The target was TonB, a bacterial energy transducer, represented by a sequence that may cover only one domain.

Target sequence: MKKILLFILPVYLSFAQEKENKIITQGYPIDQQYYIGGEVQFYKELHQVLIDKKLKPCDNKNELYTAWIIINPDASIIIPKEQDVKDINEIRCTYNLVRDSFKYLNNWKPATVEGKSITANTYIAIFPDALFDNYKEGYNLDDYISAPEYTDGMNVFRERFVKVASFDRFRVKNIKRIVIDFSVSDKGEIEEIQPDKSSGNRKFDEMLINSIKKIGGTWTPGTIHGVPVNSRFRFPINLNYTD

Starting minibinder: MKKTLEDVLYEILEEIFRRYGKPQNQEFTDIDDKVVFRVTKDNVYDANGKVIFKIKGDEVIKL

Computed backbone of the complex, before any changes:
């Protein structure tokens, strides 16, 4: 009679790709658009305004303006002024194009919750080189976004996470899935690590955060039109219990 | 019942700061360049310079 000695593994991890690793995330409810006709229509109308108002393209073809804006229930918008705009002198032309053009955009779409318009924010990215002579019907910013990546690859990142995480020291019953969110800066540095929802166990949440910190290594930043940007990365973890 | 600008900002500013960071001195304007509110390290001001919120870390505190 052969006896197989079974080692009890209290928990094991598995990982899934998330479609939600988009750089641009919205403060809008899921499936709502910030502009009538969606993002494609927004850029189409912006292109038309740039041409109709005879605004000039930028000398630096790599200028990329990014900002969050606030859209009010009456469809008015609130935008940041230039004071703490990071690297404003490198994107001055694009900043001025935004200030000169957005006043002619009239189809902002307020977010709604339970049938009522609410104020919400959205992340806007403007790459002028795509919006003048290079503009093509159907332009969608999502086609030009690259997600941040761990330089050694995500399989190595997952392997290193498994090695440093101390899951077997915790009893977090009935938690099947965790998502850890963190920022990847435009220089590839990880910042602001947190679970997207607390487990209810503070030491467990701290273990998750510290595990991400301990992995080390470098990241390739996310990009828009090849320009490095700050972005959020979602790292999903499935917990599979053996008992 | 209609919400004021203060009510609306109170609902969203903590999330914006948590997600996008908190500016140290940033004016926010309408499309006509009229200041609507200003954020500093410790306060949010309305267009008239009245403090409408205080800030502790990422937390927005209604007055």
């Amino acid at each position: 009679m052969k006896k197989i000695l079974l080692f009890i593994l209290p928990v094991y991890l598995s990982f899934a790709q998330e479609k939600e690793n988009k750089i641009i995330t919205q403060g809008y409810p899921i499936d709502q658009q910030y502009y009538i006709g969606g993002e494609v229509q927004f850029y189409k109308e912006l292109h038309q305004v740039l041409i109709d108002k005879k605004l000039k393209p930028c000398d630096n073809k790599n200028e990329l303006y990014t900002a969050w804006i606030i859209i009010n229930p009456d469809a008015s918008i609130i935008i940041p002024k230039e004071q703490d705009v990071k690297d404003i002198n490198e994107i001055r032309c694009t900043y001025n194009l935004v200030r000169d053009s957005f006043k002619y955009l009239n189809n902002w779409k307020p977010a709604t919750v339970e049938g009522k318009s609410i104020t919400a924010n959205t992340y806007i990215a403007i790459f002028p080189d795509a919006l003048f002579d290079n503009y093509k019907e159907g332009y969608n910013l999502d086609d030009y976004i690259s997600a941040p990546e761990y330089t050694d690859g995500m399989n190595v990142f997952r392997e290193r996470f498994v090695k440093v995480a101390s899951f077997d020291r915790f009893r977090v019953k009935n938690i099947k899935r965790i998502v850890i969110d963190f920022s990847v800066s435009d220089k590839g540095e990880i910042e602001e690590i947190q679970p997207d929802k607390s487990s209810g166990n503070r030491k467990f949440d701290e273990m998750l955060i510290n595990s991400i910190k301990k992995i080390g290594g470098t990241w390739t930043p996310g990009t828009i039109h090849g320009v490095p940007v700050n972005s959020r990365f979602r790292f999903p973890i499935n917990l599979n219990y053996t008992d | 019942m209609k919400k004021t600008l203060e009510d609306v900002l109170y609902e969203i500013l903590e999330e914006i700061f948590r997600r996008y960071g908190k500016p140290q001195n940033q004016e926010f304007t309408d499309i006509d360049d009229k200041v609507v509110f200003r954020v500093t390290k410790d306060n949010v001001y309305d267009a008239n310079g009245k403090v409408i919120f205080k800030i502790k870390g990422d937390e927005v505190i209604k007055l």

The site lay mainly on strands of the target. The binder's first helix covered a largely nonpolar surface around target Trp68 and Ile70, while its first strand formed backbone hydrogen bonds with target Ile79 and Lys81. Nearby, binder Asp33 made a salt bridge with target Arg99.

All structures were predicted, and each outcome came from comparing computed interfaces rather than from measurement. Every step mutated the best design so far, called the reference.

## Step 1: positions 28 and 58

Phe28 to Tyr altered a strand residue resting against target Trp68 and Pro80, and Asp58 to Asn a loop residue without a stable contact. After these mutations, the binder was predicted to gain affinity, and it became the reference. Tyr28 kept only the proline contact, Asn58 grazed target Glu192, and the backbone of binder Arg19 gained hydrogen bonds to target Ser183 and Arg232. Removing a negative charge near the glutamate may have helped, although neither mutation was tested alone.

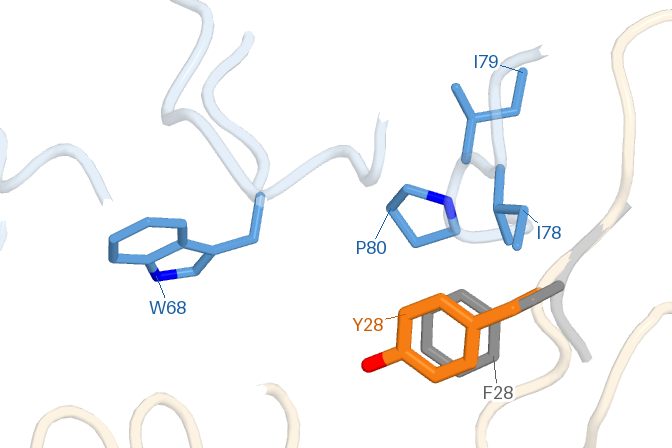
Phe28 to Tyr, with the old side chain gray, the new one orange, and target Trp68, Ile78, Ile79 and Pro80 blue. These views use one predicted model apiece and draw its polar contacts as dashes; the discussion ignores those that don't recur across predictions.

## Step 2: positions 12 and 46

Ile12 to Val shortened a helix residue touching target Ile70, Thr119, Ala120 and Asn121, while Asp46 to Asn changed a loop residue outside the interface. The modelled hold became looser, and the reference stayed. Val12 no longer reached target Thr119 or Ala120, and Asn46 made no lasting contact, suggesting that the missing methyl group had filled useful space.

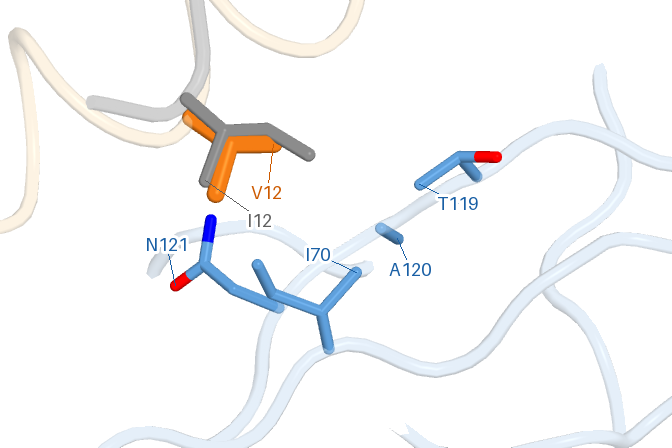
Ile12 to Val beside target Ile70, Thr119, Ala120 and Asn121.

## Step 3: positions 28 and 37

Tyr28 to Met and Phe37 to Val removed strand aromatics that contacted target Pro80 and Ile70, respectively. This form was predicted to perform far worse than the reference. Met28 met target Trp68 instead, Val37 lost touch with the target, and the binder shifted. One or both rings probably helped seat the strands.

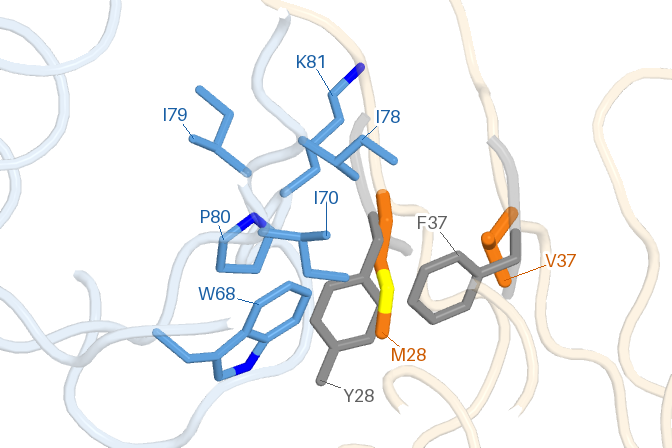
Tyr28 to Met and Phe37 to Val near target Trp68, Ile70 and Pro80.

## Step 4: positions 21 and 30

Gly21 to Leu changed a loop residue with no regular partner, and Asp30 to Pro one that brushed target Ile77, Ile79 and Arg99. The variant showed a large loss in predicted affinity. It could not be placed reliably, so contacts offered no explanation. Losing glycine and adding proline both restrict the backbone, which may have strained the loops.

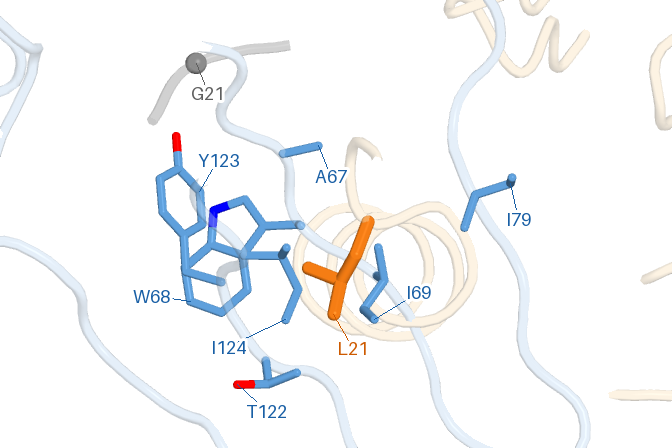
Gly21 to Leu, laid onto the earlier design's pose, with target residues including Trp68 and Tyr123.

## Step 5: positions 31 and 37

Ile31 to Trp enlarged a loop residue lying against target Ile77 and Lys103, and Phe37 to Gln replaced the ring beside target Ile70. After these mutations, computed affinity fell far below the reference, and the binding arrangement became uncertain. The indole may have been too bulky, or glutamine too polar for its surroundings.

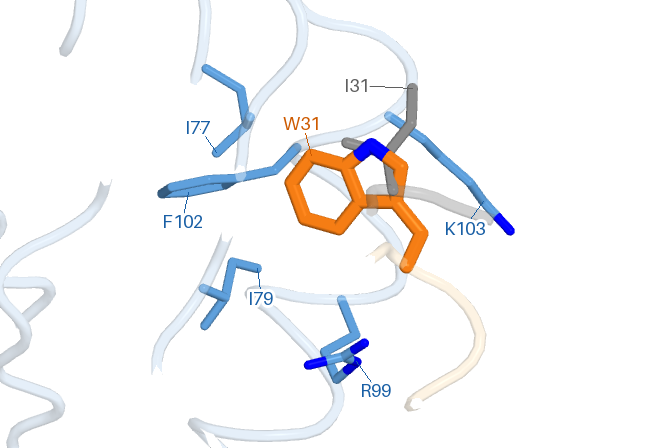
Ile31 to Trp with target Ile77, Phe102 and Lys103.

## Step 6: positions 5 and 26

Leu5 to Arg changed a helix residue without a persistent contact, and Gln26 to Ile a strand residue hydrogen bonded to the backbone of target Lys81. The predicted hold was far looser, with no dependable placement of the binder. Isoleucine's side chain cannot make that bond, and arginine may have disturbed the packing of the helix.

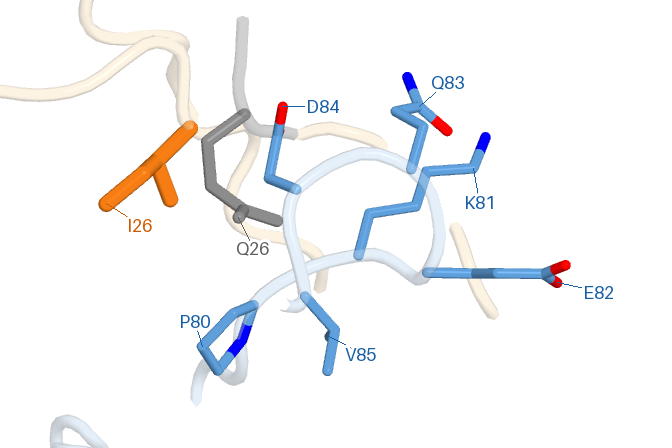
Gln26 to Ile beside the target segment from Pro80 to Val85.

## Step 7: positions 24 and 58

Gln24 to Asn shortened a loop residue whose backbone bonded to target Asp84, and Asn58 to Glu put a charge on the residue grazing target Glu192. Against the target, this form was predicted to perform worse than the reference. Neither residue retained its contact, although binder Arg18 gained a salt bridge to target Asp181. The lost bond or repulsion between the glutamates could have been responsible.

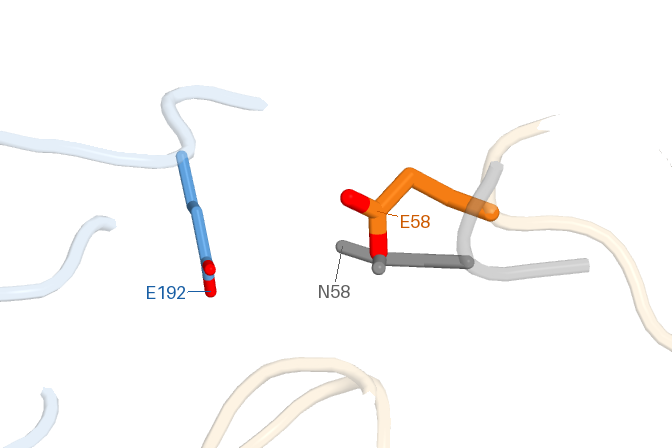
Asn58 to Glu with target Glu192.

## Step 8: positions 2 and 29

Lys2, which had no stable partner, was mutated to Ile, as was Thr29, which paired with the backbone of target Ile79, touched Lys81 and hydrogen bonded to Arg99. The variant gained predicted affinity and became the reference.

Ile29 preserved the strand pairing and lay against all three target residues, while Ile2 skimmed target Lys116 and Ile118. The binder shifted, bringing its Leu5 onto target Ile70 and Ile78, and its Val8 onto target Ile70. Isoleucine favors strands and can nestle against the aliphatic stems of lysine and arginine, a plausible benefit, though the contribution of Ile2 could not be separated.

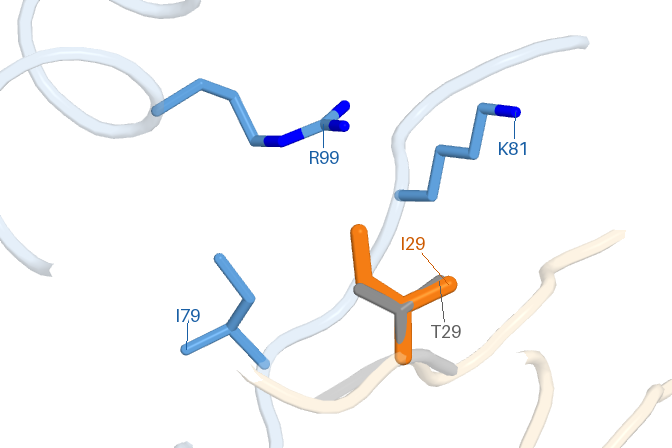
Thr29 to Ile with target Ile79, Lys81 and Arg99.

## Step 9: positions 9 and 12

Leu9 to Phe enlarged a helix residue just reaching target Ile70, while Ile12 to Val trimmed one contacting target Trp68, Ile70 and Asn121. After both mutations, expected affinity was about equal to that of the reference, which was retained. Phe9 settled against target Ile70, and Val12 kept the same partners. The larger neighbor or the shifted pose may have made valine more acceptable than in step 2.

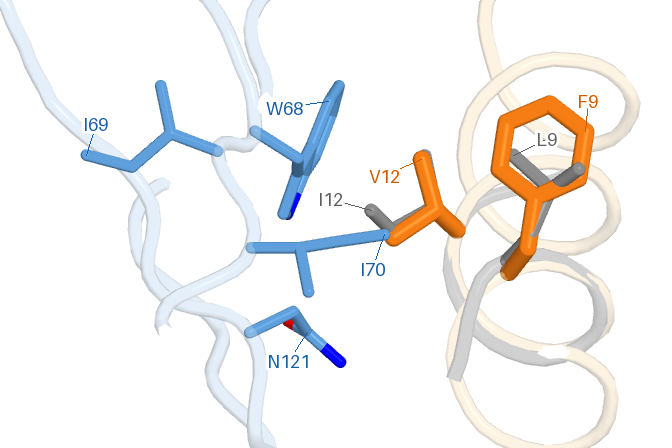
Ile12 to Val and Leu9 to Phe near target Trp68, Ile70 and Asn121.

## Step 10: positions 15 and 19

Glu15 to Tyr and Arg19 to Tyr replaced charged helix residues. The glutamate had touched target Thr25 and Trp68 and formed a salt bridge with Arg232; the arginine had hydrogen bonded to target Ile23, Thr25, Ser183 and Asn230. The computed hold became far looser. Both tyrosines leaned on target Arg232, and Tyr19 bonded to target Asp181, but this apparently could not replace the original polar network.

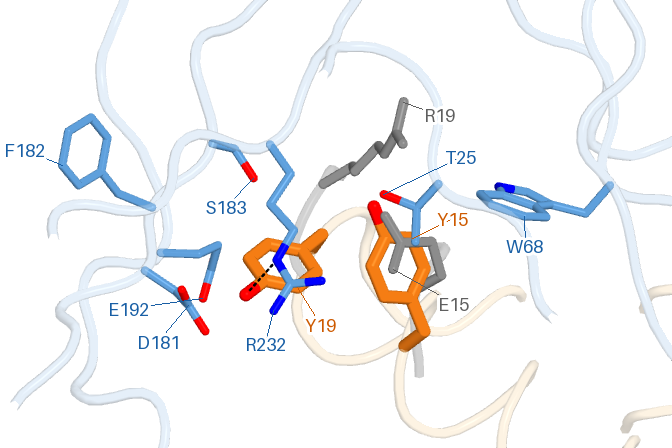
Arg19 to Tyr and Glu15 to Tyr among target Thr25, Trp68, Asp181 and Arg232.

## Step 11: positions 24 and 25

Gln24 to Asp and Asn25 to Tyr altered loop residues that lightly touched target Asp84, the glutamine also reaching target Val85. This form was predicted to fare far worse than the reference. Tyr25 met target Gln83, while binder Leu5 and Val8 lost contact with target Ile70. Asp24 remained near target Asp84, where like charges may have been unfavorable.

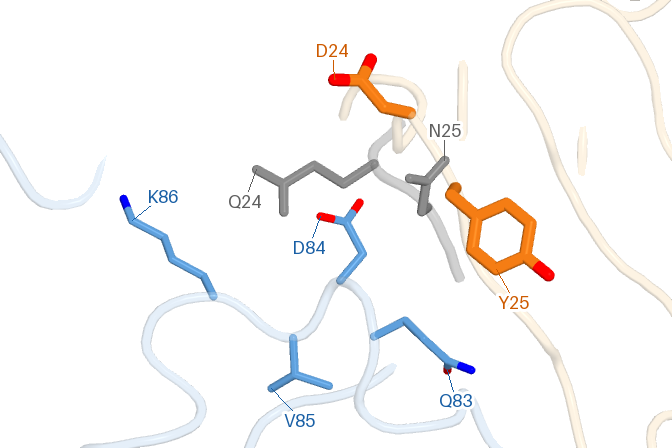
Asn25 to Tyr and Gln24 to Asp beside target Gln83, Asp84 and Val85.

## Step 12: positions 20 and 31

Tyr20 to Gln replaced a helix ring resting on target Asn230, and Ile31 to Phe enlarged the loop residue against target Ile77. The variant suffered a large loss in predicted affinity. Phe31 additionally reached target Phe102 and Lys103, but Gln20 only grazed target Asn230, to which binder Arg19 lost its backbone bond. Disruption along the helix may have outweighed the broader loop contact.

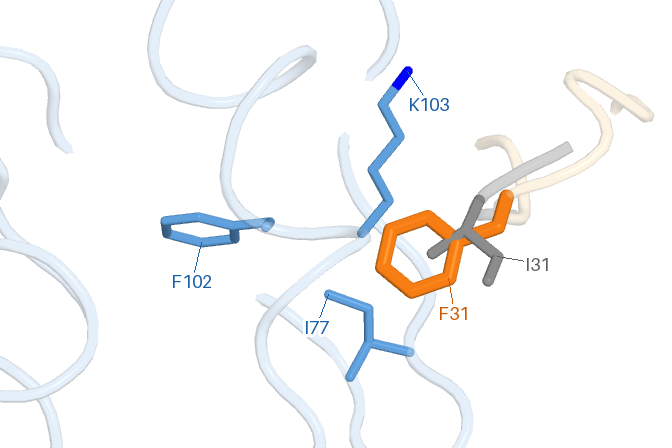
Ile31 to Phe with target Ile77, Phe102 and Lys103.

## Step 13: positions 25 and 53

Asn25 to Tyr, at the loop position brushing target Asp84, was paired with Phe53 to Met, a strand position outside the interface. After these mutations, modelled affinity roughly matched the reference, and neither was kept. Tyr25 hydrogen bonded to target Thr66 and Gln83 and contacted Pro80 and Glu82, but binder Gln26 lost those last two partners. The new contacts thus seemed largely an exchange for old ones.

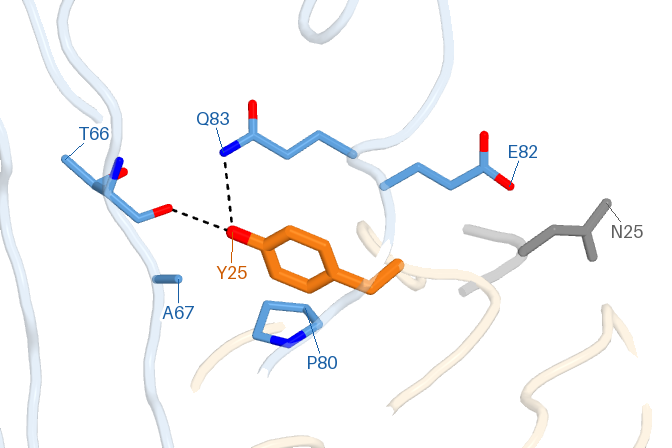
Asn25 to Tyr, with the old binder laid onto the new pose, near target Thr66, Pro80, Glu82 and Gln83.

## Step 14: positions 28 and 33

Tyr28 to Ala removed the ring against target Ile78 and Pro80, and Asp33 to Ala the loop carboxylate paired with target Arg99. The predicted hold was far looser, and no trustworthy arrangement emerged. Losing nonpolar packing and a salt bridge together probably left the first strand poorly anchored, though their shares were unresolved.

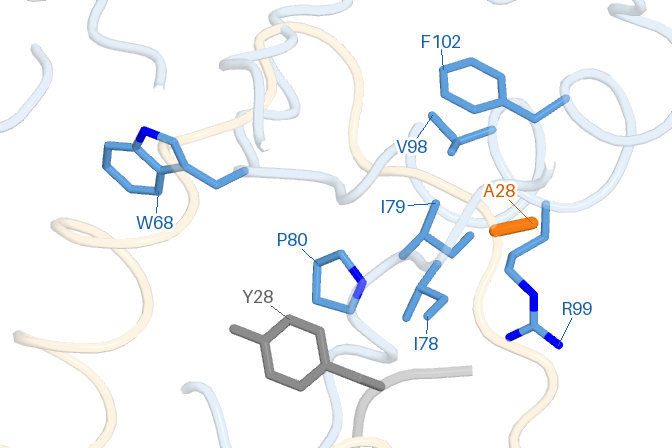
Tyr28 to Ala, laid onto the earlier design's pose, near target Trp68, Ile78 and Pro80.

## Step 15: positions 15 and 26

Glu15 to Tyr again removed the charge paired with target Arg232, while Gln26 to Asp shortened a residue touching target Pro80 and bonding to the backbone of Lys81 and Glu82. This form performed worse than the reference in the prediction. Tyr15 retained only target Trp68, and Asp26 merely brushed target Lys81 and Gln83. Aspartate lacks glutamine's reach and hydrogen bond donor, so lost polar interactions at either position could explain the decline.

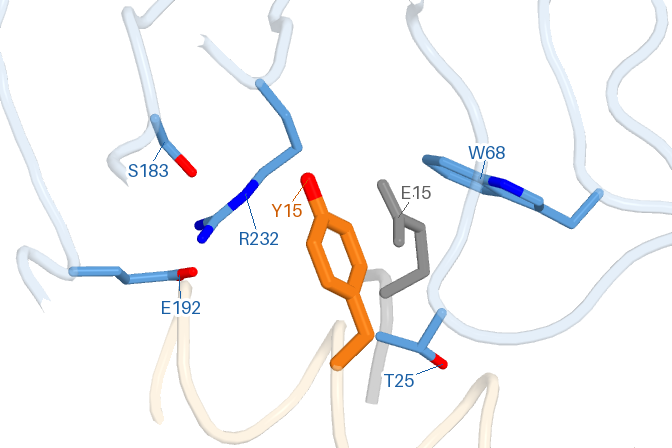
Glu15 to Tyr with target Thr25, Trp68 and Arg232.

## Step 16: positions 17 and 24

Phe17 to Ile changed a helix residue grazing target Glu192, and Gln24 to Asp the loop residue skimming target Asp84 and Val85. The variant gave approximate parity in predicted affinity and was not adopted. Ile17 kept its faint contact, while Asp24 had no steady one. Since Asp24 and Tyr25 were each tolerated in other pairings, the loss in step 11 may have arisen from their combination.

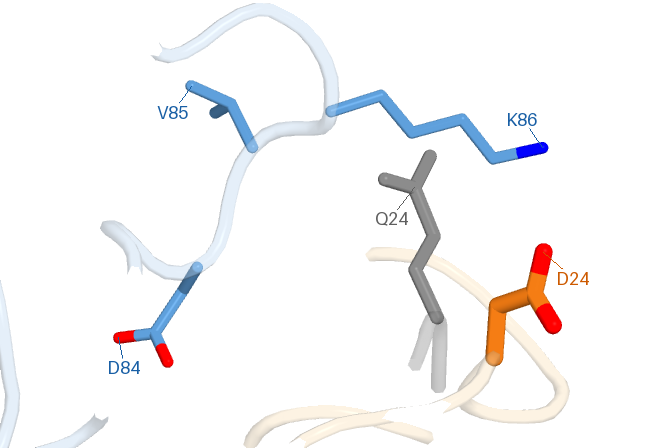
Gln24 to Asp with target Asp84, Val85 and Lys86.

## Step 17: positions 12 and 26

Ile12 to Glu charged the helix position facing target Trp68, Ile70 and Asn121, and Gln26 to Phe removed the amide bonded to target Lys81 and Glu82. After these mutations, expected affinity dropped far below the reference. Glu12 bonded to target Gln83 and Asn121 but left Ile70, while Phe26 simply rested on target Glu82. Burying a carboxylate and forfeiting bonds to the target backbone were both plausible costs.

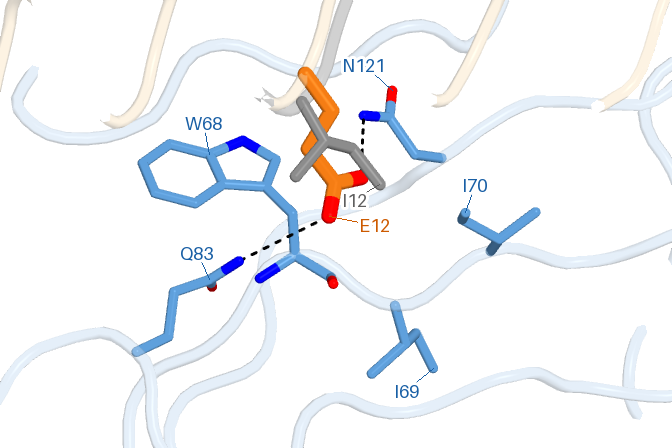
Ile12 to Glu among target Trp68, Ile70, Gln83 and Asn121.

## Step 18: positions 18 and 58

Arg18 to Glu reversed a helix charge that paired with target Asp181 and lay against Gln194 and the like-charged Arg232. Asn58 to Gly removed the side chain near target Glu192. The modelled hold became far looser. Glu18 formed a salt bridge with target Arg232, but binder Glu15 lost its own, and Gly58 made no stable contact. The two binder glutamates may have competed for one partner, while the bridge to target Asp181 was lost.

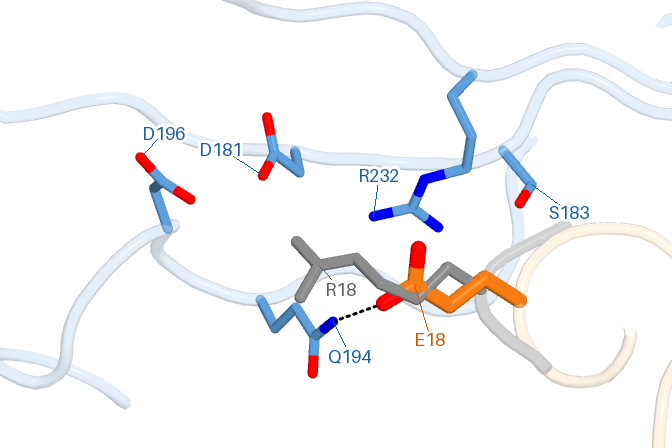
Arg18 to Glu with target Asp181, Ser183, Gln194 and Arg232.

## The final design and the target's preferences

The best design was the reference from step 8, carrying Lys2 to Ile, Phe28 to Tyr, Thr29 to Ile and Asp58 to Asn. It was predicted to bind far better than the starting design, with a confidently modelled interface.

Final minibinder: MIKTLEDVLYEILEEIFRRYGKPQNQEYIDIDDKVVFRVTKDNVYDANGKVIFKIKGNEVIKL

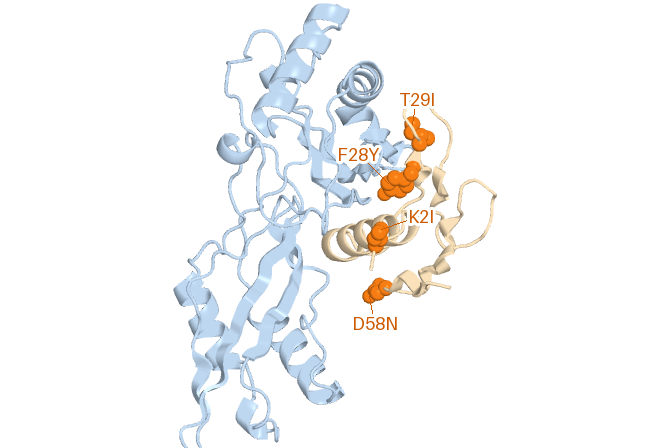
The final complex, with the target pale blue, the binder pale orange, and side chains differing from the start as orange spheres.

Because mutations came in pairs, preferences at single positions remained inferences. On the binder's helix, the predictions favored nonpolar residues at positions 5, 8, 12 and 16 over the surface around target Trp68 and Ile70. They also favored Glu15 and Arg18 opposite target Arg232 and Asp181, respectively, with binder Arg19 supplying hydrogen bonds and Tyr20 an adjacent ring.

Along the binder's first strand and the following loop, they favored backbone pairing through positions 27 and 29, a glutamine amide at 26, an aromatic at 28, isoleucine at 29 and 31, and an acid at 33 facing target Arg99. Neutral asparagine appeared to suit position 58. The predictions disfavored variants that put charge on the nonpolar helix face, removed or reversed the helix's paired charges, stripped the rings at 28 and 37, or constrained the loops at 21 and 30. Added aromatic contacts brought no predicted gain when established interactions were lost alongside them.